The target is an ArsR family transcriptional regulator from Alphaproteobacteria.

Target sequence: MSANQVIREERRGLILQLLSKVPQFTANEVIIRDHLIGMGCPTGWDVLVGELAWLDEQGLIQLDKPGGLAIAKITRQGQDAADGTTRYPGVRTPLPL

Starting minibinder: MSERERELLEDAKRVIREFGHIKPPQLEEFFEKNGLNPNDIEIVELAQNLFVEARRELEEEAQ

This is the structural model for those sequences.
């Protein structure tokens, strides 16, 4: 597995972990990007759009773009991937500490 | 913008200045401090839009 693949999989895990802990399991893309940057995972807008689209395609989030601002809500399957209940290919989550 | 909305926006800016980014505990504290109901999706979306606006204002102030 390449270093780039590890980074992508960890970014996806961080996105899901954030969404599992915020009110209503929902966050807009600005909140998500700020969180990723603050966790030491700098993420450009194009990269974030791609990760959110991938997560939506997999059914781990529901993605909607009212007024052009992407809003993500984690699904049950996404919550299981985020907390390690289900090992999901393409997602890596650190153990909670 | 109402006085209440400005107060919320300024508190959101304080959170960003202190922590640099938004973490779930700081977001939870923001809701509790300002009496915002985290079980109301419209309030949650409003609060997150305030953080978007707060970030934008802080960036404009730094120019």
């Amino acid at each position: 597995m390449s270093a780039n693949q590890v980074i992508r999989e960890e970014r996806r895990g961080l996105i899901l972990q954030l969404l599992s802990k915020v009110p209503q399991f929902t966050a807009n893309e600005v909140i998500i990007r700020d969180h990723l940057i603050g966790m030491g995972c700098p993420t450009g807008w194009d990269v974030l759009v791609g990760e959110l689209a991938w997560l939506d395609e997999q059914g781990l989030i529901q993605l909607d773009k009212p007024g052009g601002l992407a809003i993500a809500k984690i699904t049950r399957q996404g919550q299981d991937a985020a907390d390690g209940t289900t090992r999901y290919p393409g997602v890596r989550t650190p153990l909670p500490l | 913008m109402s006085e209440r909305e400005r107060e919320l926006l300024e508190d959101a800016k304080r959170v960003i200045r202190e922590f640099g980014h938004i973490k779930p505990p700081q977001l939870e504290e923001f809701f509790e401090k300002n009496g915002l109901n985290p079980n109301d999706i419209e309030i949650v979306e409003l609060a997150q839009n305030l953080f978007v606006e707060a970030r934008r204002e802080l960036e404009e102030e730094a120019q």

The structures and binding effects described here are all computed predictions, and none is an experimental measurement.

What does p.Lys23Pro + p.Glu45Tyr do to the starting binder? Predicted binding is far stronger, and this mutant becomes the running best. In the binder's third helix, Glu45 has no lasting contact with the target, whereas Tyr45 rests against target Ile71, a nonpolar partner that suits an aromatic ring. Loop position 23 stays off the target, but its neighbours engage: binder His21 gains target Asp34 and His35, and binder Ile22 gains target Ile31. Binder Val44 loses target Pro23. Proline may help by stiffening the loop, though the two mutations cannot be credited separately.

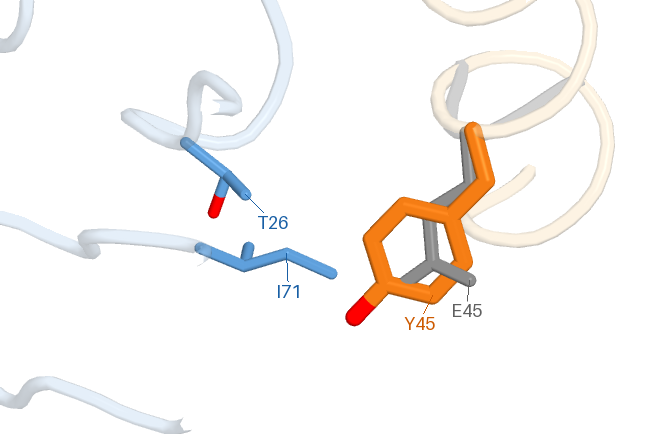
Close-up of p.Glu45Tyr with target Thr26 and Ile71, showing the old side chain in gray, the new one in orange and target residues in blue. Here and below, any dashes link polar atoms that lie close in one sampled model; only those that persist from model to model count as bonds in the text.

How does p.Pro23Leu + p.Pro24Ile compare with that design? It ranks lower and is set aside. Binder Leu23 now reaches target His35 and Gly38, while Ile24, in the second helix, keeps the proline's contacts with target Leu18 and Lys21 and adds His35. Binder His21 trades target His35 for Ile37, and binder Leu27 loses target Pro23. Removing adjacent prolines may cost more in backbone rigidity than the added packing repays.

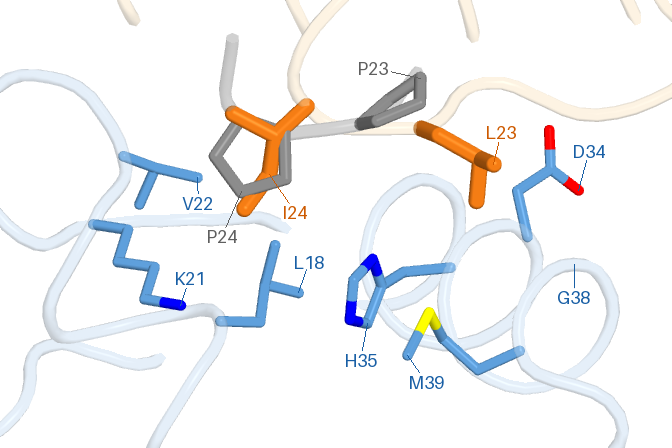
The mutations p.Pro23Leu + p.Pro24Ile, with target residues including Leu18, Lys21, His35 and Gly38.

What would you expect from p.Pro24Arg + p.Tyr45Glu? Predicted binding is far weaker, and the mutant cannot be placed reliably on the target. In the running best, binder Pro24 lies against target Leu18 and Lys21, so arginine there could bring like charges together. Returning position 45 to glutamate also removes the ring that meets target Ile71. Either change could be responsible, and neither is kept.

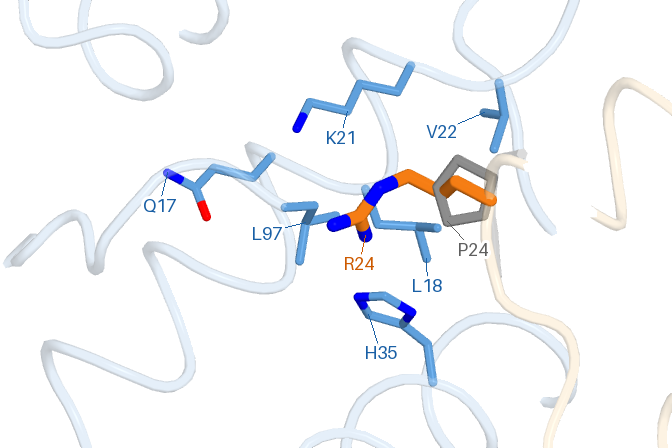
The mutation p.Pro24Arg, overlaid on the earlier design's pose, with target residues including Leu18, Lys21 and His35.

And what of p.Pro24Glu + p.Arg55Lys? This mutant ranks higher and takes over as the running best. Binder Glu24 still lies against target Leu18 and Lys21, and its negative charge may suit the lysine, although no salt bridge appears. In the third helix, binder Lys55 preserves the arginine's salt bridge to target Asp34 and adds packing against target Val30. The binder's loop contacts shift too: Ile22 leaves target Ile31 for packing and a backbone hydrogen bond with Asp34, while His21 loses target Asp34 and His35. The gain belongs to the pair, and both are carried forward.

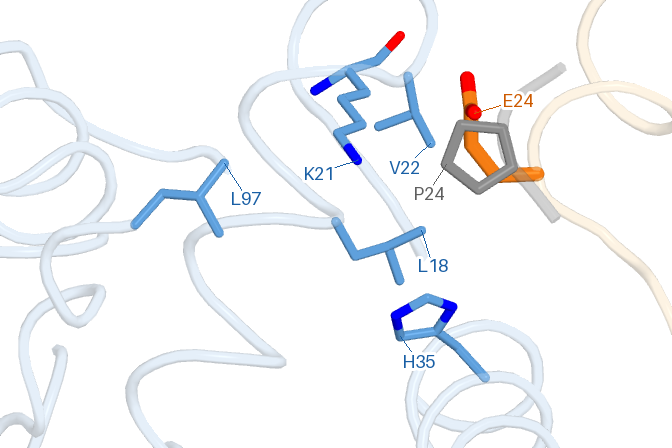
The mutation p.Pro24Glu, with target Leu18, Lys21, Val22, His35 and Leu97.

Where does p.His21Asn + p.Glu24Ile land? It ranks far below the running best. Binder His21 sits against target Gly38, whereas the smaller Asn21 only grazes target Asp34. Binder Ile24 holds on to target Leu18 but loses Lys21, and binder Lys55 slips off target Val30. A purely nonpolar side chain may be a poorer match than glutamate for a patch that includes a lysine, but the loop mutation could equally explain the drop.

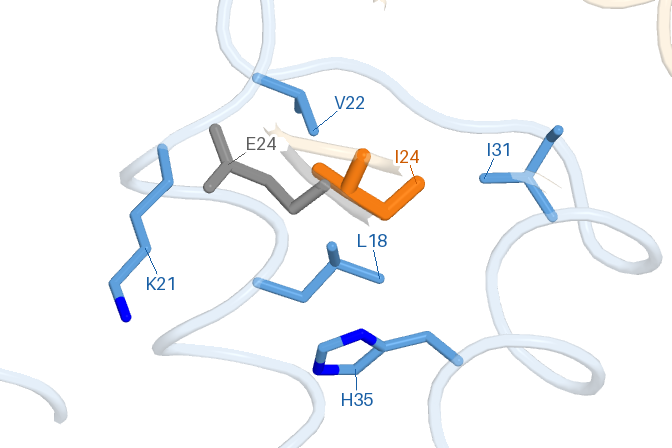
The mutation p.Glu24Ile, with target residues including Leu18 and Lys21.

What happens with p.Pro38Trp + p.Gln48Leu? Predicted binding weakens greatly, and no dependable complex emerges. In the running best, the binder's loop residue Pro38 touches target Pro23 and makes a backbone hydrogen bond to target Gln24. Binder Gln48, in the third helix, hydrogen-bonds to the backbone of target Thr26 and Asn28 while lying against Ala27 and Ile31. A leucine side chain cannot make those bonds, and a bulky tryptophan may disturb the loop.

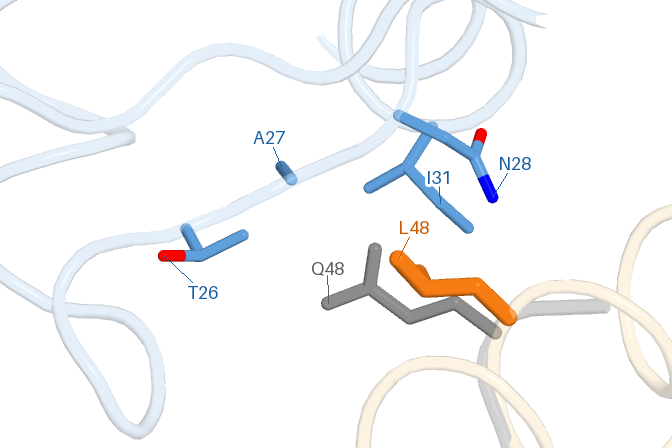
The mutation p.Gln48Leu, superimposed on the earlier pose, with target Thr26, Ala27, Asn28 and Ile31.

How about p.Asn39Ala + p.Gln48Asn, which keeps an amide at position 48? The mutant ranks far lower, with its position on the target unresolved. Asparagine is one carbon shorter than glutamine, so it may fall short of the backbone of target Thr26 and Asn28. Binder Asn39, in a loop, only brushes target Gln24, but it could help shape that loop, so alanine may share the blame.

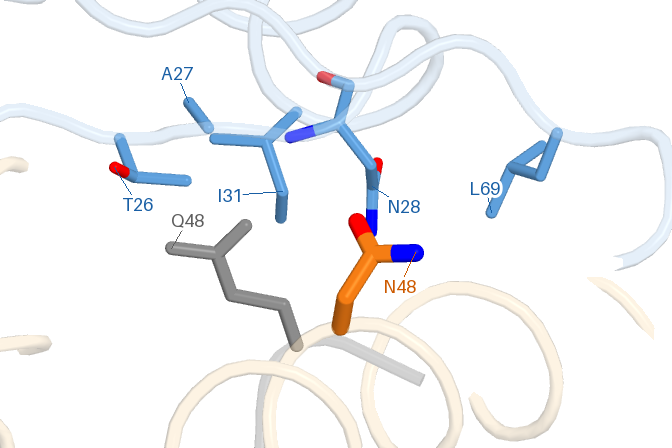
The mutation p.Gln48Asn, placed in the earlier pose, with target Thr26, Ala27, Asn28, Ile31 and Leu69.

What follows from two loop mutations, p.His21Asn + p.Asn39Asp? Binding is predicted to be much weaker. There is no trustworthy arrangement from which to read new contacts, so we can only reason from the old ones. The binder gives up the histidine ring that meets target Gly38 and gains a negative charge near target Gln24. Which matters more is unclear.

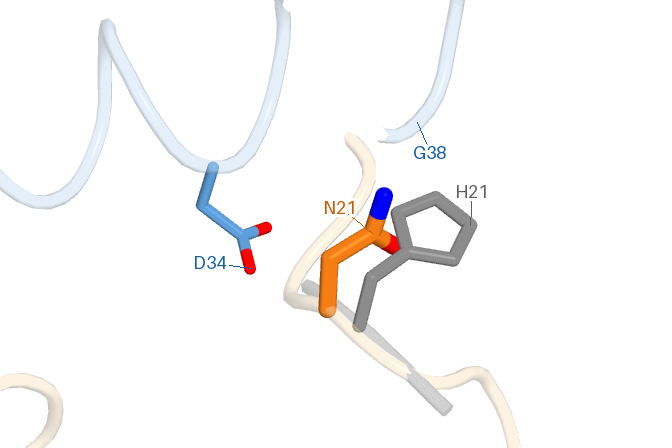
The mutation p.His21Asn, overlaid on the earlier pose, with target Asp34 and Gly38.

Which way does p.His21Asn + p.Gln26Met go? It ranks far lower. Position 26, in the binder's second helix, makes no persistent target contact as either residue, and binder Asn21 merely skims target Asp34 and Gly38. Every mutant carrying Asn21 has fared badly, which suggests that histidine fills this spot better, although that mutation is never tested alone.

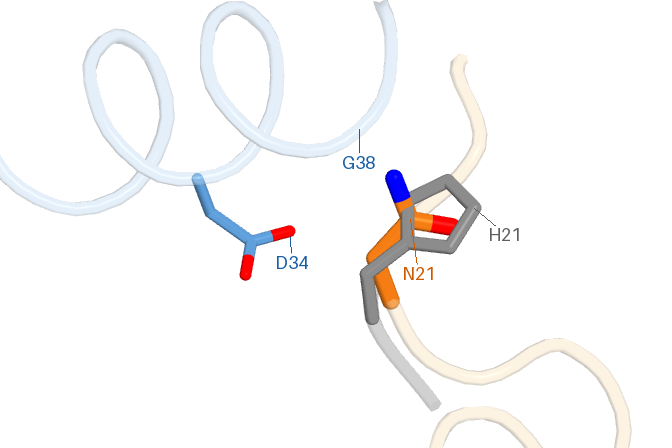
The mutation p.His21Asn beside target Asp34 and Gly38.

What is the effect of reversing two charges with p.Glu18Arg + p.Glu42Lys? Predicted binding is far weaker, and the binder finds no convincing placement. Neither Glu18 in its first helix nor Glu42 in its third holds a steady contact with the target, so contacts do not explain this result. The large shift in net charge, or altered interactions within the binder, might.

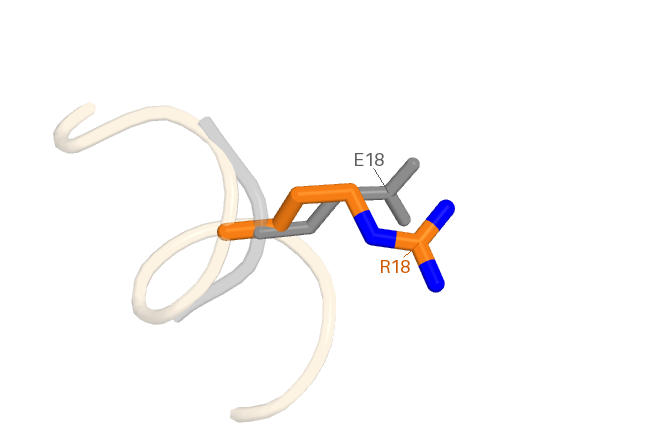
The mutation p.Glu18Arg, set in the earlier pose, with no target residue near enough to be drawn.

How does p.Ile16Val + p.Asn39Asp fare? It falls far down the ranking, and its binding geometry is uncertain. Binder Ile16, in the first helix, does not engage the target, and binder Asn39 is only in glancing contact with target Gln24, so the interface offers little explanation. Valine might loosen the binder's own packing, or aspartate might be unwelcome at position 39, as the earlier Asp39 mutant also allows.

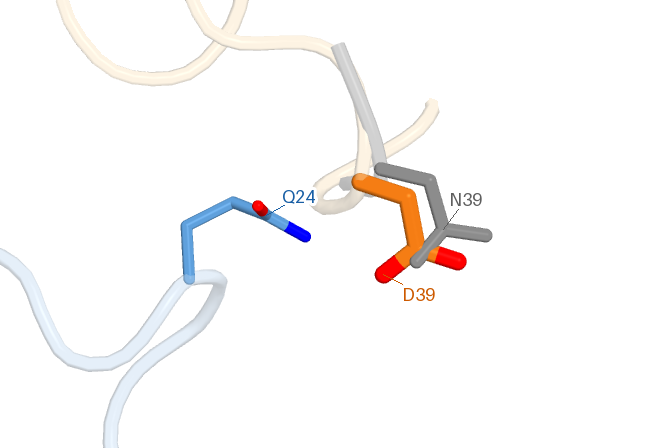
The mutation p.Asn39Asp, superimposed on the earlier pose, with target Gln24.

What do you make of p.Phe19Met + p.Ile22Arg? Much weaker binding is predicted, without a reliable bound structure. Binder Ile22 lies against target Asp34 and shares a backbone hydrogen bond with it. Arginine might look like a natural partner for aspartate, but a long, flexible side chain may not hold the loop as branched isoleucine does. Binder Phe19, in the first helix, has no regular target contact, so any cost of replacing it is probably indirect.

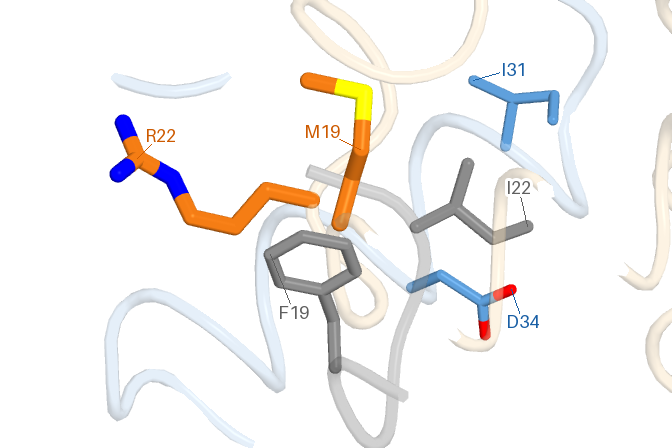
The mutations p.Phe19Met + p.Ile22Arg, with target Ile31 and Asp34.

Where would you place p.Asn39His + p.Tyr45Gln? It ranks far lower, and how it would sit on the target is unclear. Glutamine at binder position 45 is polar and lacks the broad ring that tyrosine lays against target Ile71, a plausible loss. Histidine also puts a larger group into the binder loop beside target Gln24, so the cause may be shared.

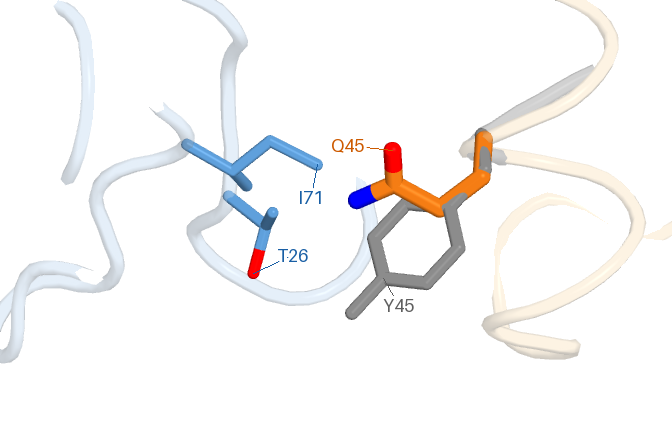
The mutation p.Tyr45Gln, placed in the earlier pose, with target Thr26 and Ile71.

What comes of changing neighbours in the third helix, p.Gln48Lys + p.Asn49Met? Predicted binding drops sharply, leaving no credible complex to inspect. The amide of binder Gln48 can both donate and accept hydrogen bonds, which suits the backbone of target Thr26 and Asn28. Lysine can only donate, and would bring a charge close to target Ala27 and Ile31. Binder Asn49 has just fleeting contact with target Asn28 and Leu69, and the part played by methionine is unknown.

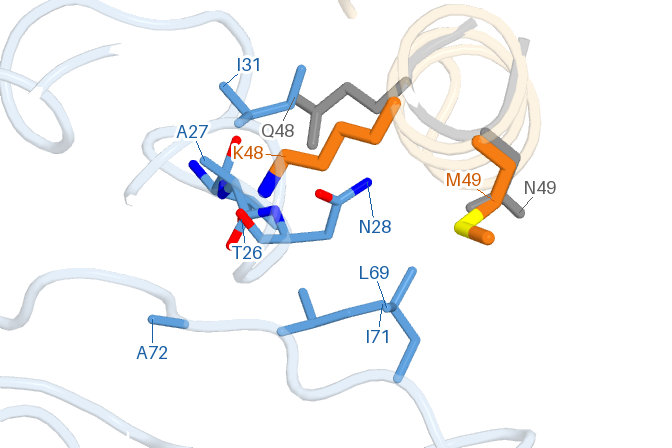
The mutations p.Gln48Lys + p.Asn49Met, overlaid on the earlier pose, with target residues including Thr26, Asn28, Ile31 and Leu69.

How does the design respond to p.Tyr45Pro + p.Val52Asn? It ranks far lower and has no well-defined position on the target. Both mutations replace side chains with nonpolar partners: binder Tyr45 meets target Ile71, and binder Val52 meets target Val30. Proline may also distort the third helix, since it lacks the backbone hydrogen needed for helical bonding, while polar asparagine is a poor match for a valine.

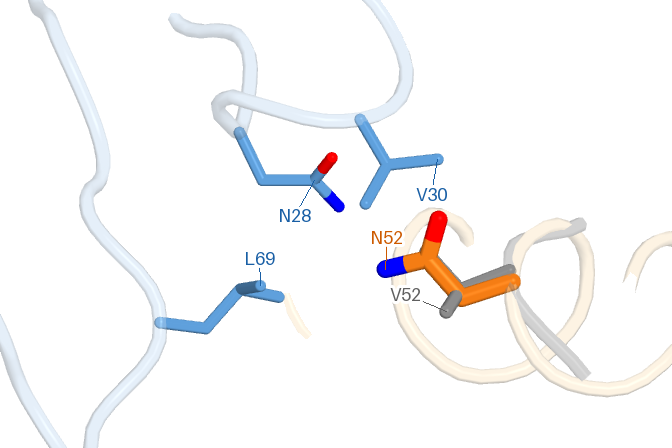
The mutation p.Val52Asn, set in the earlier pose, with target Asn28, Val30 and Leu69.

What about p.Phe31Asn + p.Tyr45Leu? Predicted binding is much weaker, and the new contacts cannot be assigned with confidence. Binder Phe31, in the second helix, lies against target Pro23, a ring-to-ring pairing that asparagine cannot reproduce. Leucine keeps position 45 nonpolar but may not reach target Ile71 as tyrosine does. This pair cannot tell us whether leucine alone would be tolerated.

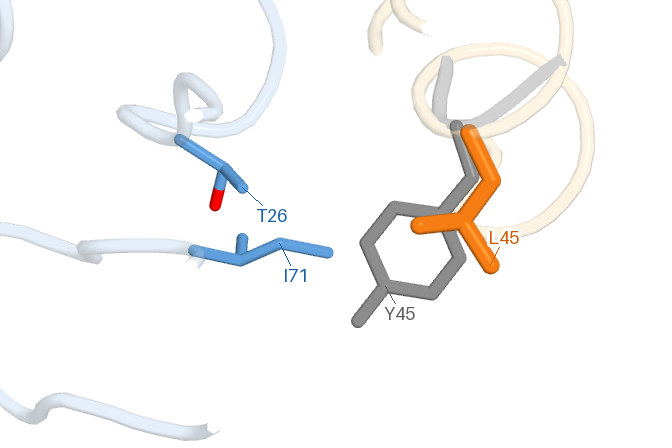
The mutation p.Tyr45Leu, superimposed on the earlier pose, with target Thr26 and Ile71.

What does p.Ile22Ala + p.Phe31Ser bring? The mutant ranks far lower, with no reliable fit to the target. Both mutations shrink hydrophobic binder side chains, Ile22 beside target Asp34 and Phe31 beside target Pro23. Alanine can still form backbone hydrogen bonds, so lost packing, at the interface or inside the binder, seems the likelier cause.

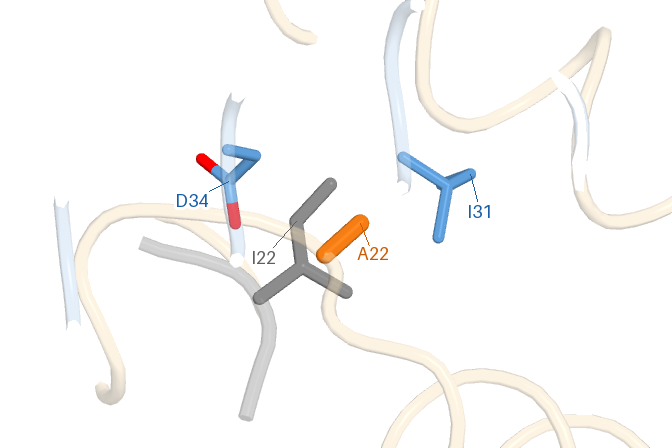
The mutation p.Ile22Ala, placed in the earlier pose, with target Ile31 and Asp34.

The best design overall is therefore the fourth mutant, which carries p.Lys23Pro + p.Pro24Glu + p.Glu45Tyr + p.Arg55Lys and ranks far higher than the start, with a confidently predicted interface.

Final sequence: MSERERELLEDAKRVIREFGHIPEPQLEEFFEKNGLNPNDIEIVYLAQNLFVEAKRELEEEAQ

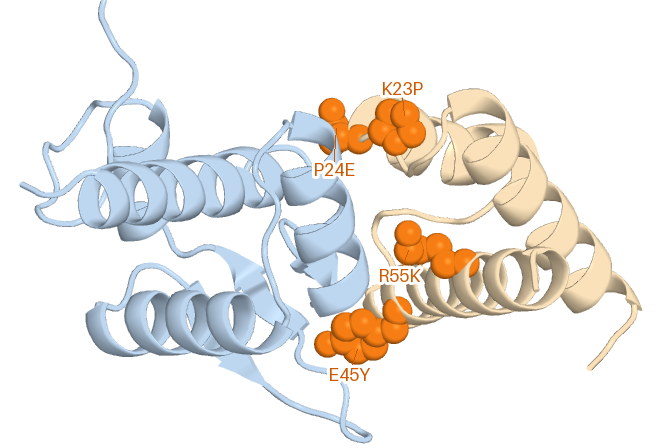
The whole final complex, with the target in pale blue, the binder in pale orange and the side chains that differ from the start as orange spheres.

So what does this target want from a binder? Along the binder's third helix, the predictions favor glutamine at 48 to hydrogen-bond with the backbone of target Thr26 and Asn28, an aromatic ring at 45 for target Ile71, and a nonpolar residue at 52 for target Val30. Lysine at 55 serves both target Val30 and Asp34. Binder Glu28, Phe31, Pro38, Ile41 and Val44 surround the target loop at Pro23 and Gln24, mostly with nonpolar side chains. The favored binder loop has His21 against target Gly38 and Ile22 against target Asp34, followed by Pro23 and then Glu24 beside target Leu18 and Lys21.

The predictions disfavor mutants that replace binder Gln48, Tyr45 or Ile22, shrink His21 or Phe31, or put arginine or isoleucine at 24. They also warn against treating Asn39, or the charges at 18 and 42, as free to change simply because they make little or no contact. Since every mutant changes two positions at once, each of these single-position preferences remains an inference.